Interviewer: The target is the bacterial HPr family phosphocarrier protein: MSKAALSHKKAKIPVVEKELWVENRLGLHARPAAQITMLARRFEGELVLEKDGTRANAKDLLSLLALDCPQGTRLVLRSTGPQAQEAAAALFSLFASKFGEK

The starting minibinder is: SLETRKREARHFDLAVKVFATTDDEDLKGILVARVGAFPNPTFRKLFAEASSGDDELMQELLEIVLKRNQ

Designer: All structures and effects on binding discussed here come from computational prediction, with none measured in a laboratory.

Interviewer: True or false: R34M, in the binder's second helix, changes binding very little.

Designer: False; predicted binding deteriorates, so the starting design remains our reference, the best design so far. Methionine replaces a positive charge with a flexible hydrophobic chain. Neither version is placed reliably on the target, so contacts cannot explain the loss.

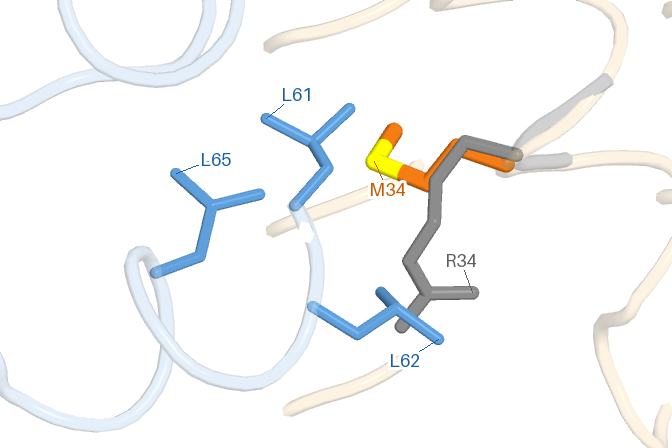
R34M with target Leu61, Leu62 and Leu65, the old binder overlaid on the new pose (old side chain gray, new orange, target residues blue). In every panel, a dashed line is a polar contact in that particular model; some don't hold up in repeat predictions, and the text doesn't count them.

Interviewer: Does H11W, in the binder's first helix, leave binding intact?

Designer: No, it is predicted to impair binding. Tryptophan is a larger, more hydrophobic aromatic than histidine, but the docking is uncertain with either ring, and I can't identify a cause.

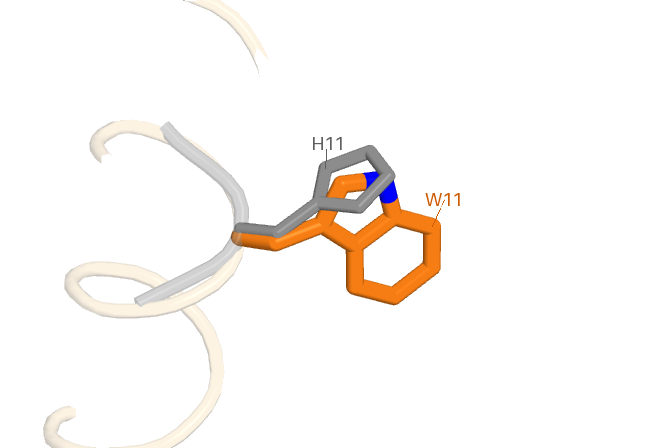
H11W, with the old binder overlaid on the new pose and no target residue near enough to draw.

Interviewer: Is binding impaired by H11L?

Designer: Yes, in the prediction it is. Leucine offers a nonpolar surface and gives up histidine's hydrogen-bonding ability. The binder still lacks a dependable position on the target.

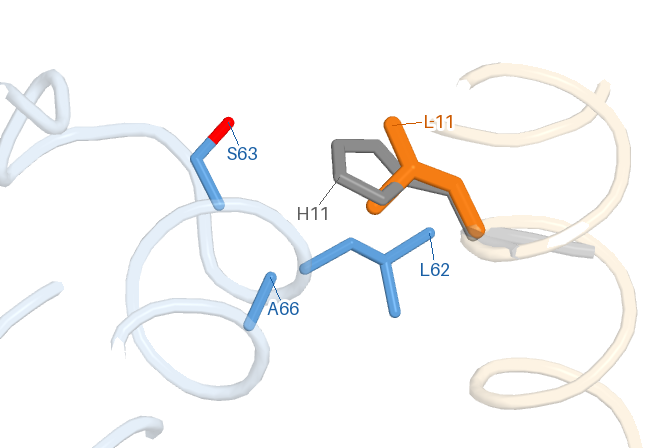
H11L with target Leu62, Ser63 and Ala66.

Interviewer: How would H11K change the binder's engagement with the target?

Designer: It weakens the modelled engagement. Lysine brings a long, positively charged side chain, but the complex is too uncertain to assign it a partner.

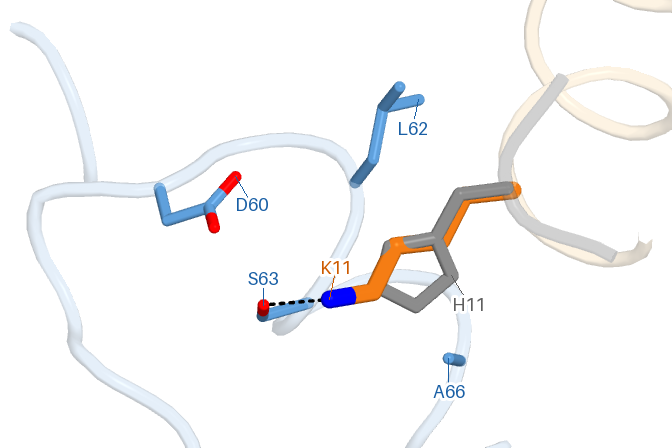
H11K with target Asp60, Leu62, Ser63 and Ala66.

Interviewer: With L31W in the second helix, would you call the result a stronger or weaker binder?

Designer: Weaker, as computed. The position stays hydrophobic but grows much bulkier. The ring may be hard to accommodate, though that is a guess, since neither version docks convincingly.

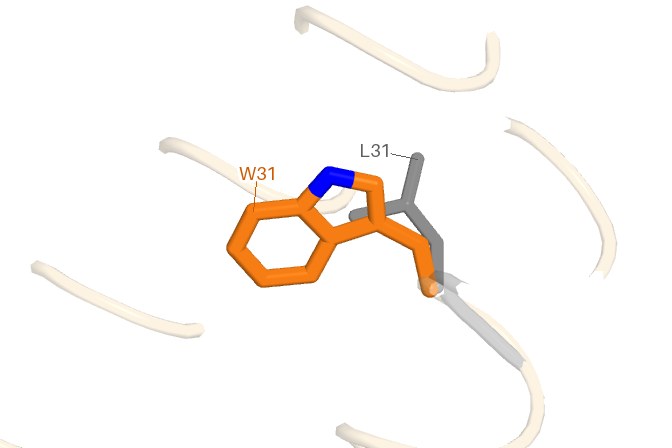
L31W, with the old binder overlaid on the new pose and no target residue near enough to draw.

Interviewer: Does H11N confer improved recognition of the target?

Designer: No, predicted recognition worsens, and the placement stays unresolved with the small, polar asparagine. Aromatic, aliphatic, charged and polar replacements all fall short, which suggests that histidine suits this position without telling us why.

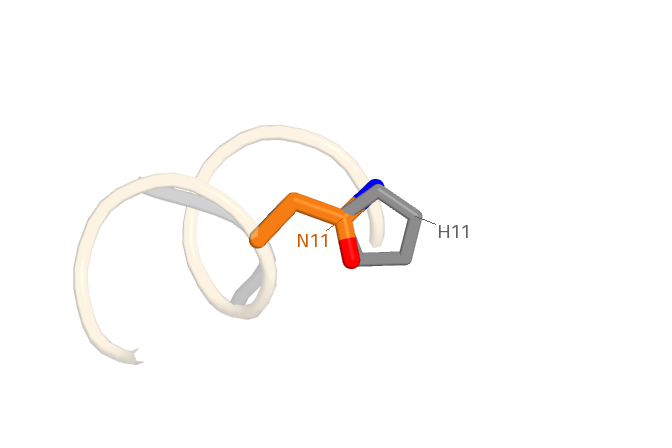
H11N, with the old binder overlaid on the new pose and no target residue near enough to draw.

Interviewer: True or false: A15Q, in the binder's first helix, makes little difference to binding.

Designer: False; binding is expected to deteriorate. A methyl group becomes a longer polar chain, and there are no trustworthy contacts before or after to account for the result.

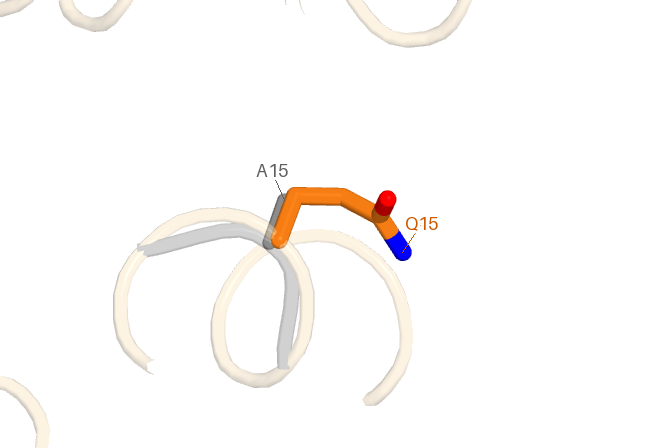
A15Q, with the old binder overlaid on the new pose and no target residue near enough to draw.

Interviewer: Does A15G leave binding intact?

Designer: Yes, predicted binding is essentially untouched, and the docking remains uncertain. Taken with glutamine, this hints that the position tolerates shrinking better than growing. The starting design stays the reference.

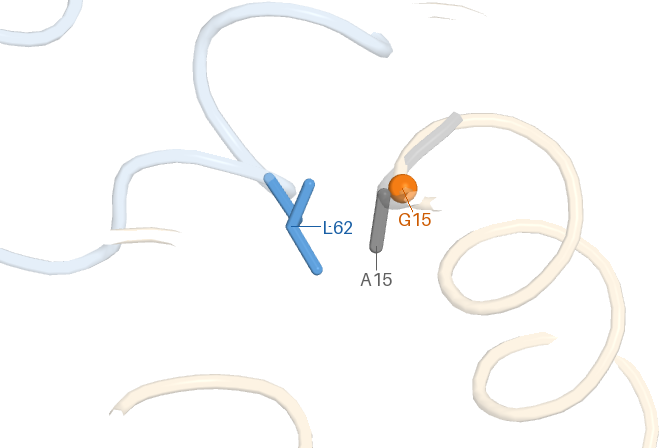
A15G with target Leu62.

Interviewer: Is binding impaired by L27V, in the binder's second helix?

Designer: Not at all; predicted binding is greatly enhanced. With Leu27 the binder has no reliable placement, whereas this variant settles onto the target with Val27 against target Ala30. Valine is still hydrophobic but a carbon smaller, which plausibly lets the binder's helix come closer to the target's. L27V is carried forward as the new reference.

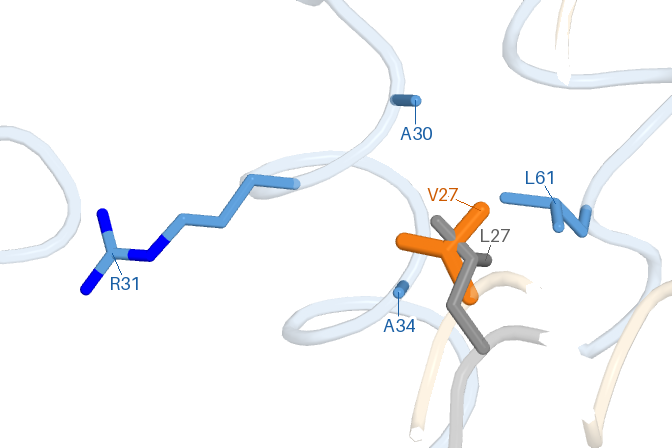
L27V with target Ala30, Arg31, Ala34 and Leu61.

Interviewer: How would L14I, in the first helix, change the binder's engagement?

Designer: It weakens predicted engagement. Binder Leu14 rests against target Leu65 and Ala66, and isoleucine keeps both while also reaching Leu62, so lost contacts are not the explanation. Perhaps branching next to the backbone suits this helical position less well. Leu14 stays.

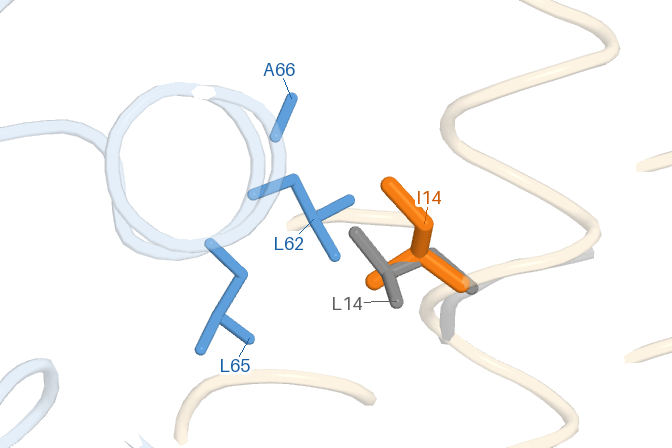
L14I with target Leu62, Leu65 and Ala66.

Interviewer: Would A33E, in the second helix, make a stronger or weaker binder?

Designer: Stronger, by prediction. Binder Ala33 has no consistent partner, while glutamate reaches target Arg41 and forms a salt bridge. Binder Ile30 also gains packing against target Thr37, so the charge pair may help seat the helix. The reference now carries L27V and A33E.

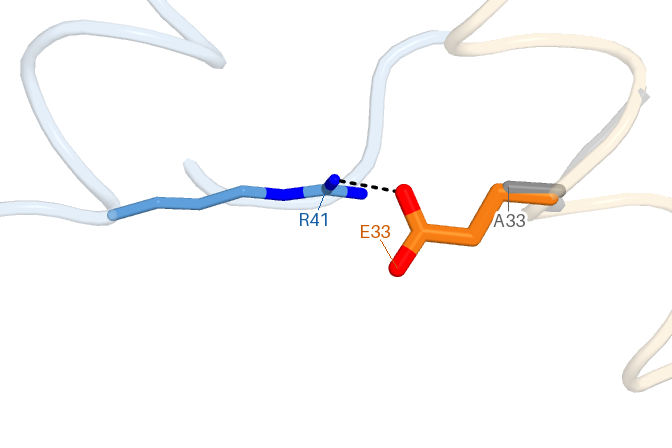
A33E with target Arg41.

Interviewer: Does V27Q improve recognition of the target?

Designer: No, computed recognition worsens sharply. Binder Val27 sits against target Ala30, but with glutamine the whole binder loses its defined placement. Both leucine and glutamine are longer than valine and fare far worse, so I infer that this spot needs a compact side chain.

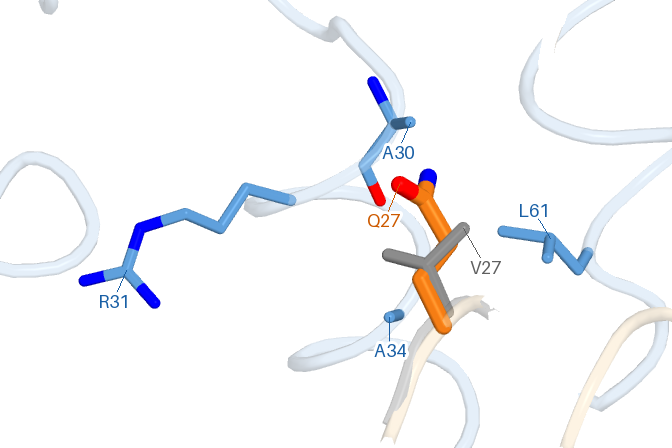
V27Q, overlaid on the earlier design's pose, with target Ala30, Arg31, Ala34 and Leu61.

Interviewer: True or false: D24Q, in the loop before the binder's second helix, changes binding very little.

Designer: False; predicted binding deteriorates greatly. Binder Asp24 only grazes target Arg31, and glutamine packs against it. Elsewhere, though, binder Leu14 loses contact with target Leu62 and Leu65, and binder Ile30 with target Thr37. The longer, neutral chain may shift the binder, gaining local contact at the expense of broader packing.

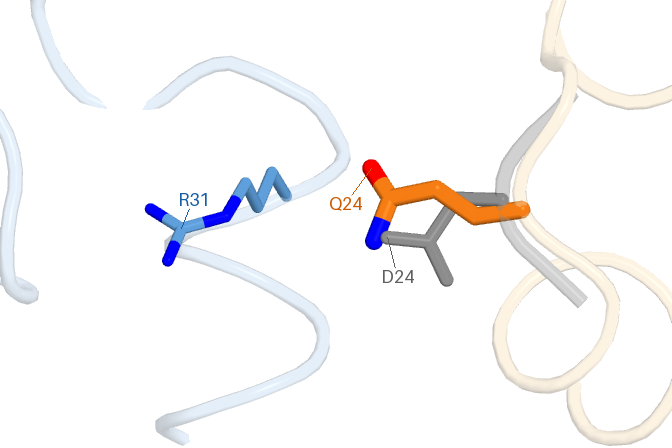
D24Q with target Arg31.

Interviewer: Does L31S leave binding intact?

Designer: No, it severely impairs modelled binding. In the reference, binder Leu31 nestles against target Leu61 and Leu62. With serine, no dependable complex emerges, probably because a small polar group cannot cover that hydrophobic pair. Tryptophan also does worse in the starting design, so fit seems to matter as well as hydrophobicity.

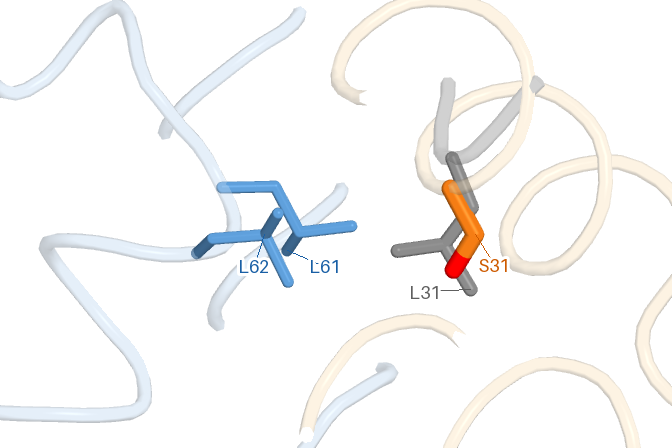
L31S, overlaid on the earlier design's pose, with target Leu61 and Leu62.

Interviewer: Is binding impaired by F38V, in the loop after the binder's second helix?

Designer: Yes, it is predicted to be. The ring of binder Phe38 lies against target Leu62, whereas valine makes no lasting contact with the target. It is presumably too short to span the gap from the loop, and Phe38 stays.

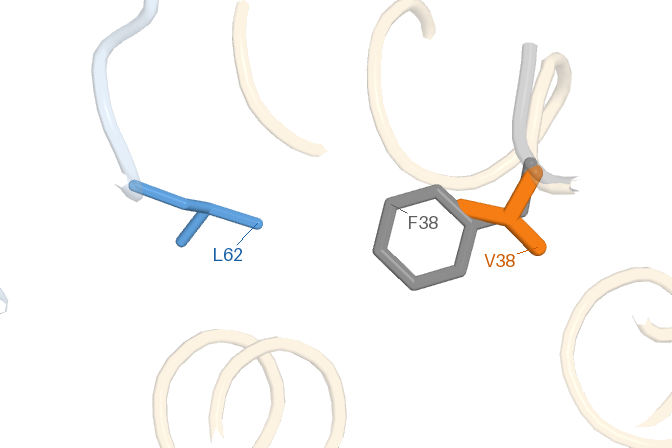
F38V with target Leu62.

Interviewer: How would R34E change the binder's engagement?

Designer: It strengthens predicted engagement, and the variant becomes the reference. Binder Arg34 forms a salt bridge with target Asp60 and packs against both it and Leu62. Glutamate pairs with target Arg41 instead, lies against Asp60 and Leu61, and hydrogen-bonds to the backbone of Leu61 and Leu62.

Those gains apparently outweigh having a negative charge close to Asp60. A carboxylate readily accepts hydrogen bonds from backbone amides, a role that suits neither arginine nor the methionine seen earlier.

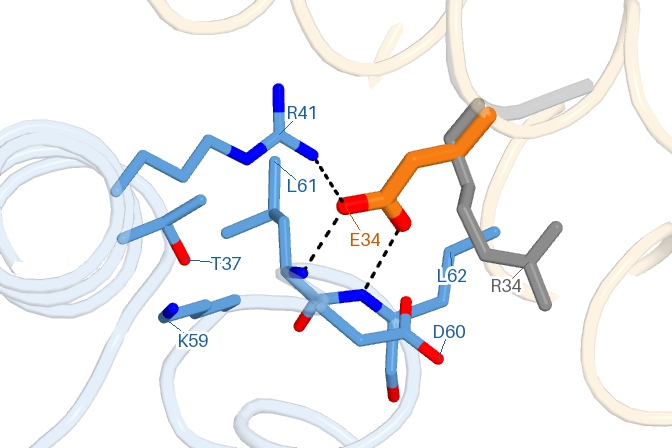
R34E with target Thr37, Arg41, Lys59, Asp60, Leu61 and Leu62.

Interviewer: Which design comes out best overall?

Designer: The one combining L27V, A33E and R34E, which has a confidently modelled interface and is predicted to bind far better than the start. Its sequence is: SLETRKREARHFDLAVKVFATTDDEDVKGILVEEVGAFPNPTFRKLFAEASSGDDELMQELLEIVLKRNQ

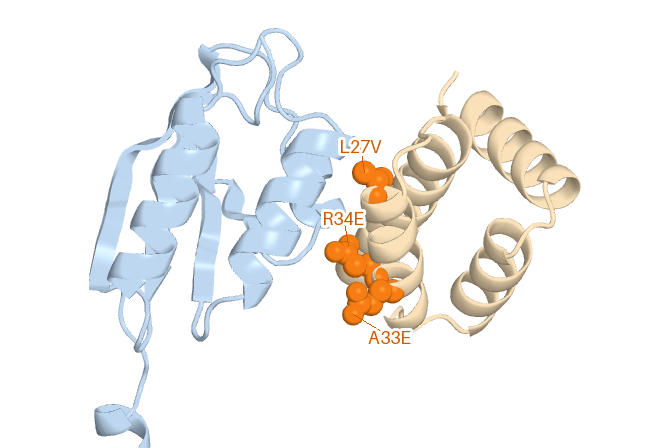
The whole final complex, with the target pale blue, the binder pale orange and the side chains that differ from the start as orange spheres.

Interviewer: What does this target want from a binder?

Designer: The predictions favor hydrophobic cover for the patch around target Leu61 and Leu62. Binder Leu31 meets both, while binder His11, Leu14, Ala15 and Phe38 gather around Leu62, with Leu14 extending to target Leu65 and Ala66. The preferred side chains are leucine at 14 and 31 and a large ring at 38. Histidine at 11 and a small residue at 15 are more tentative choices, since those comparisons involve uncertain complexes.

Along the target's neighboring helix, the predictions favor a compact valine at binder position 27, facing target Ala30. Binder Ile30 covers target Ala34, Thr37, Met38 and Leu61, and binder Asp26 touches Met38, though no variant tests either position. Glutamates are favored at binder positions 33 and 34, both pairing with target Arg41 and the latter also bonding to the target's backbone.

They disfavor longer chains at binder position 27, serine or tryptophan at 31, isoleucine at 14, valine at 38, and glutamine in place of Asp24. As positions 14 and 24 show, an added contact is worth judging by how the whole design fares.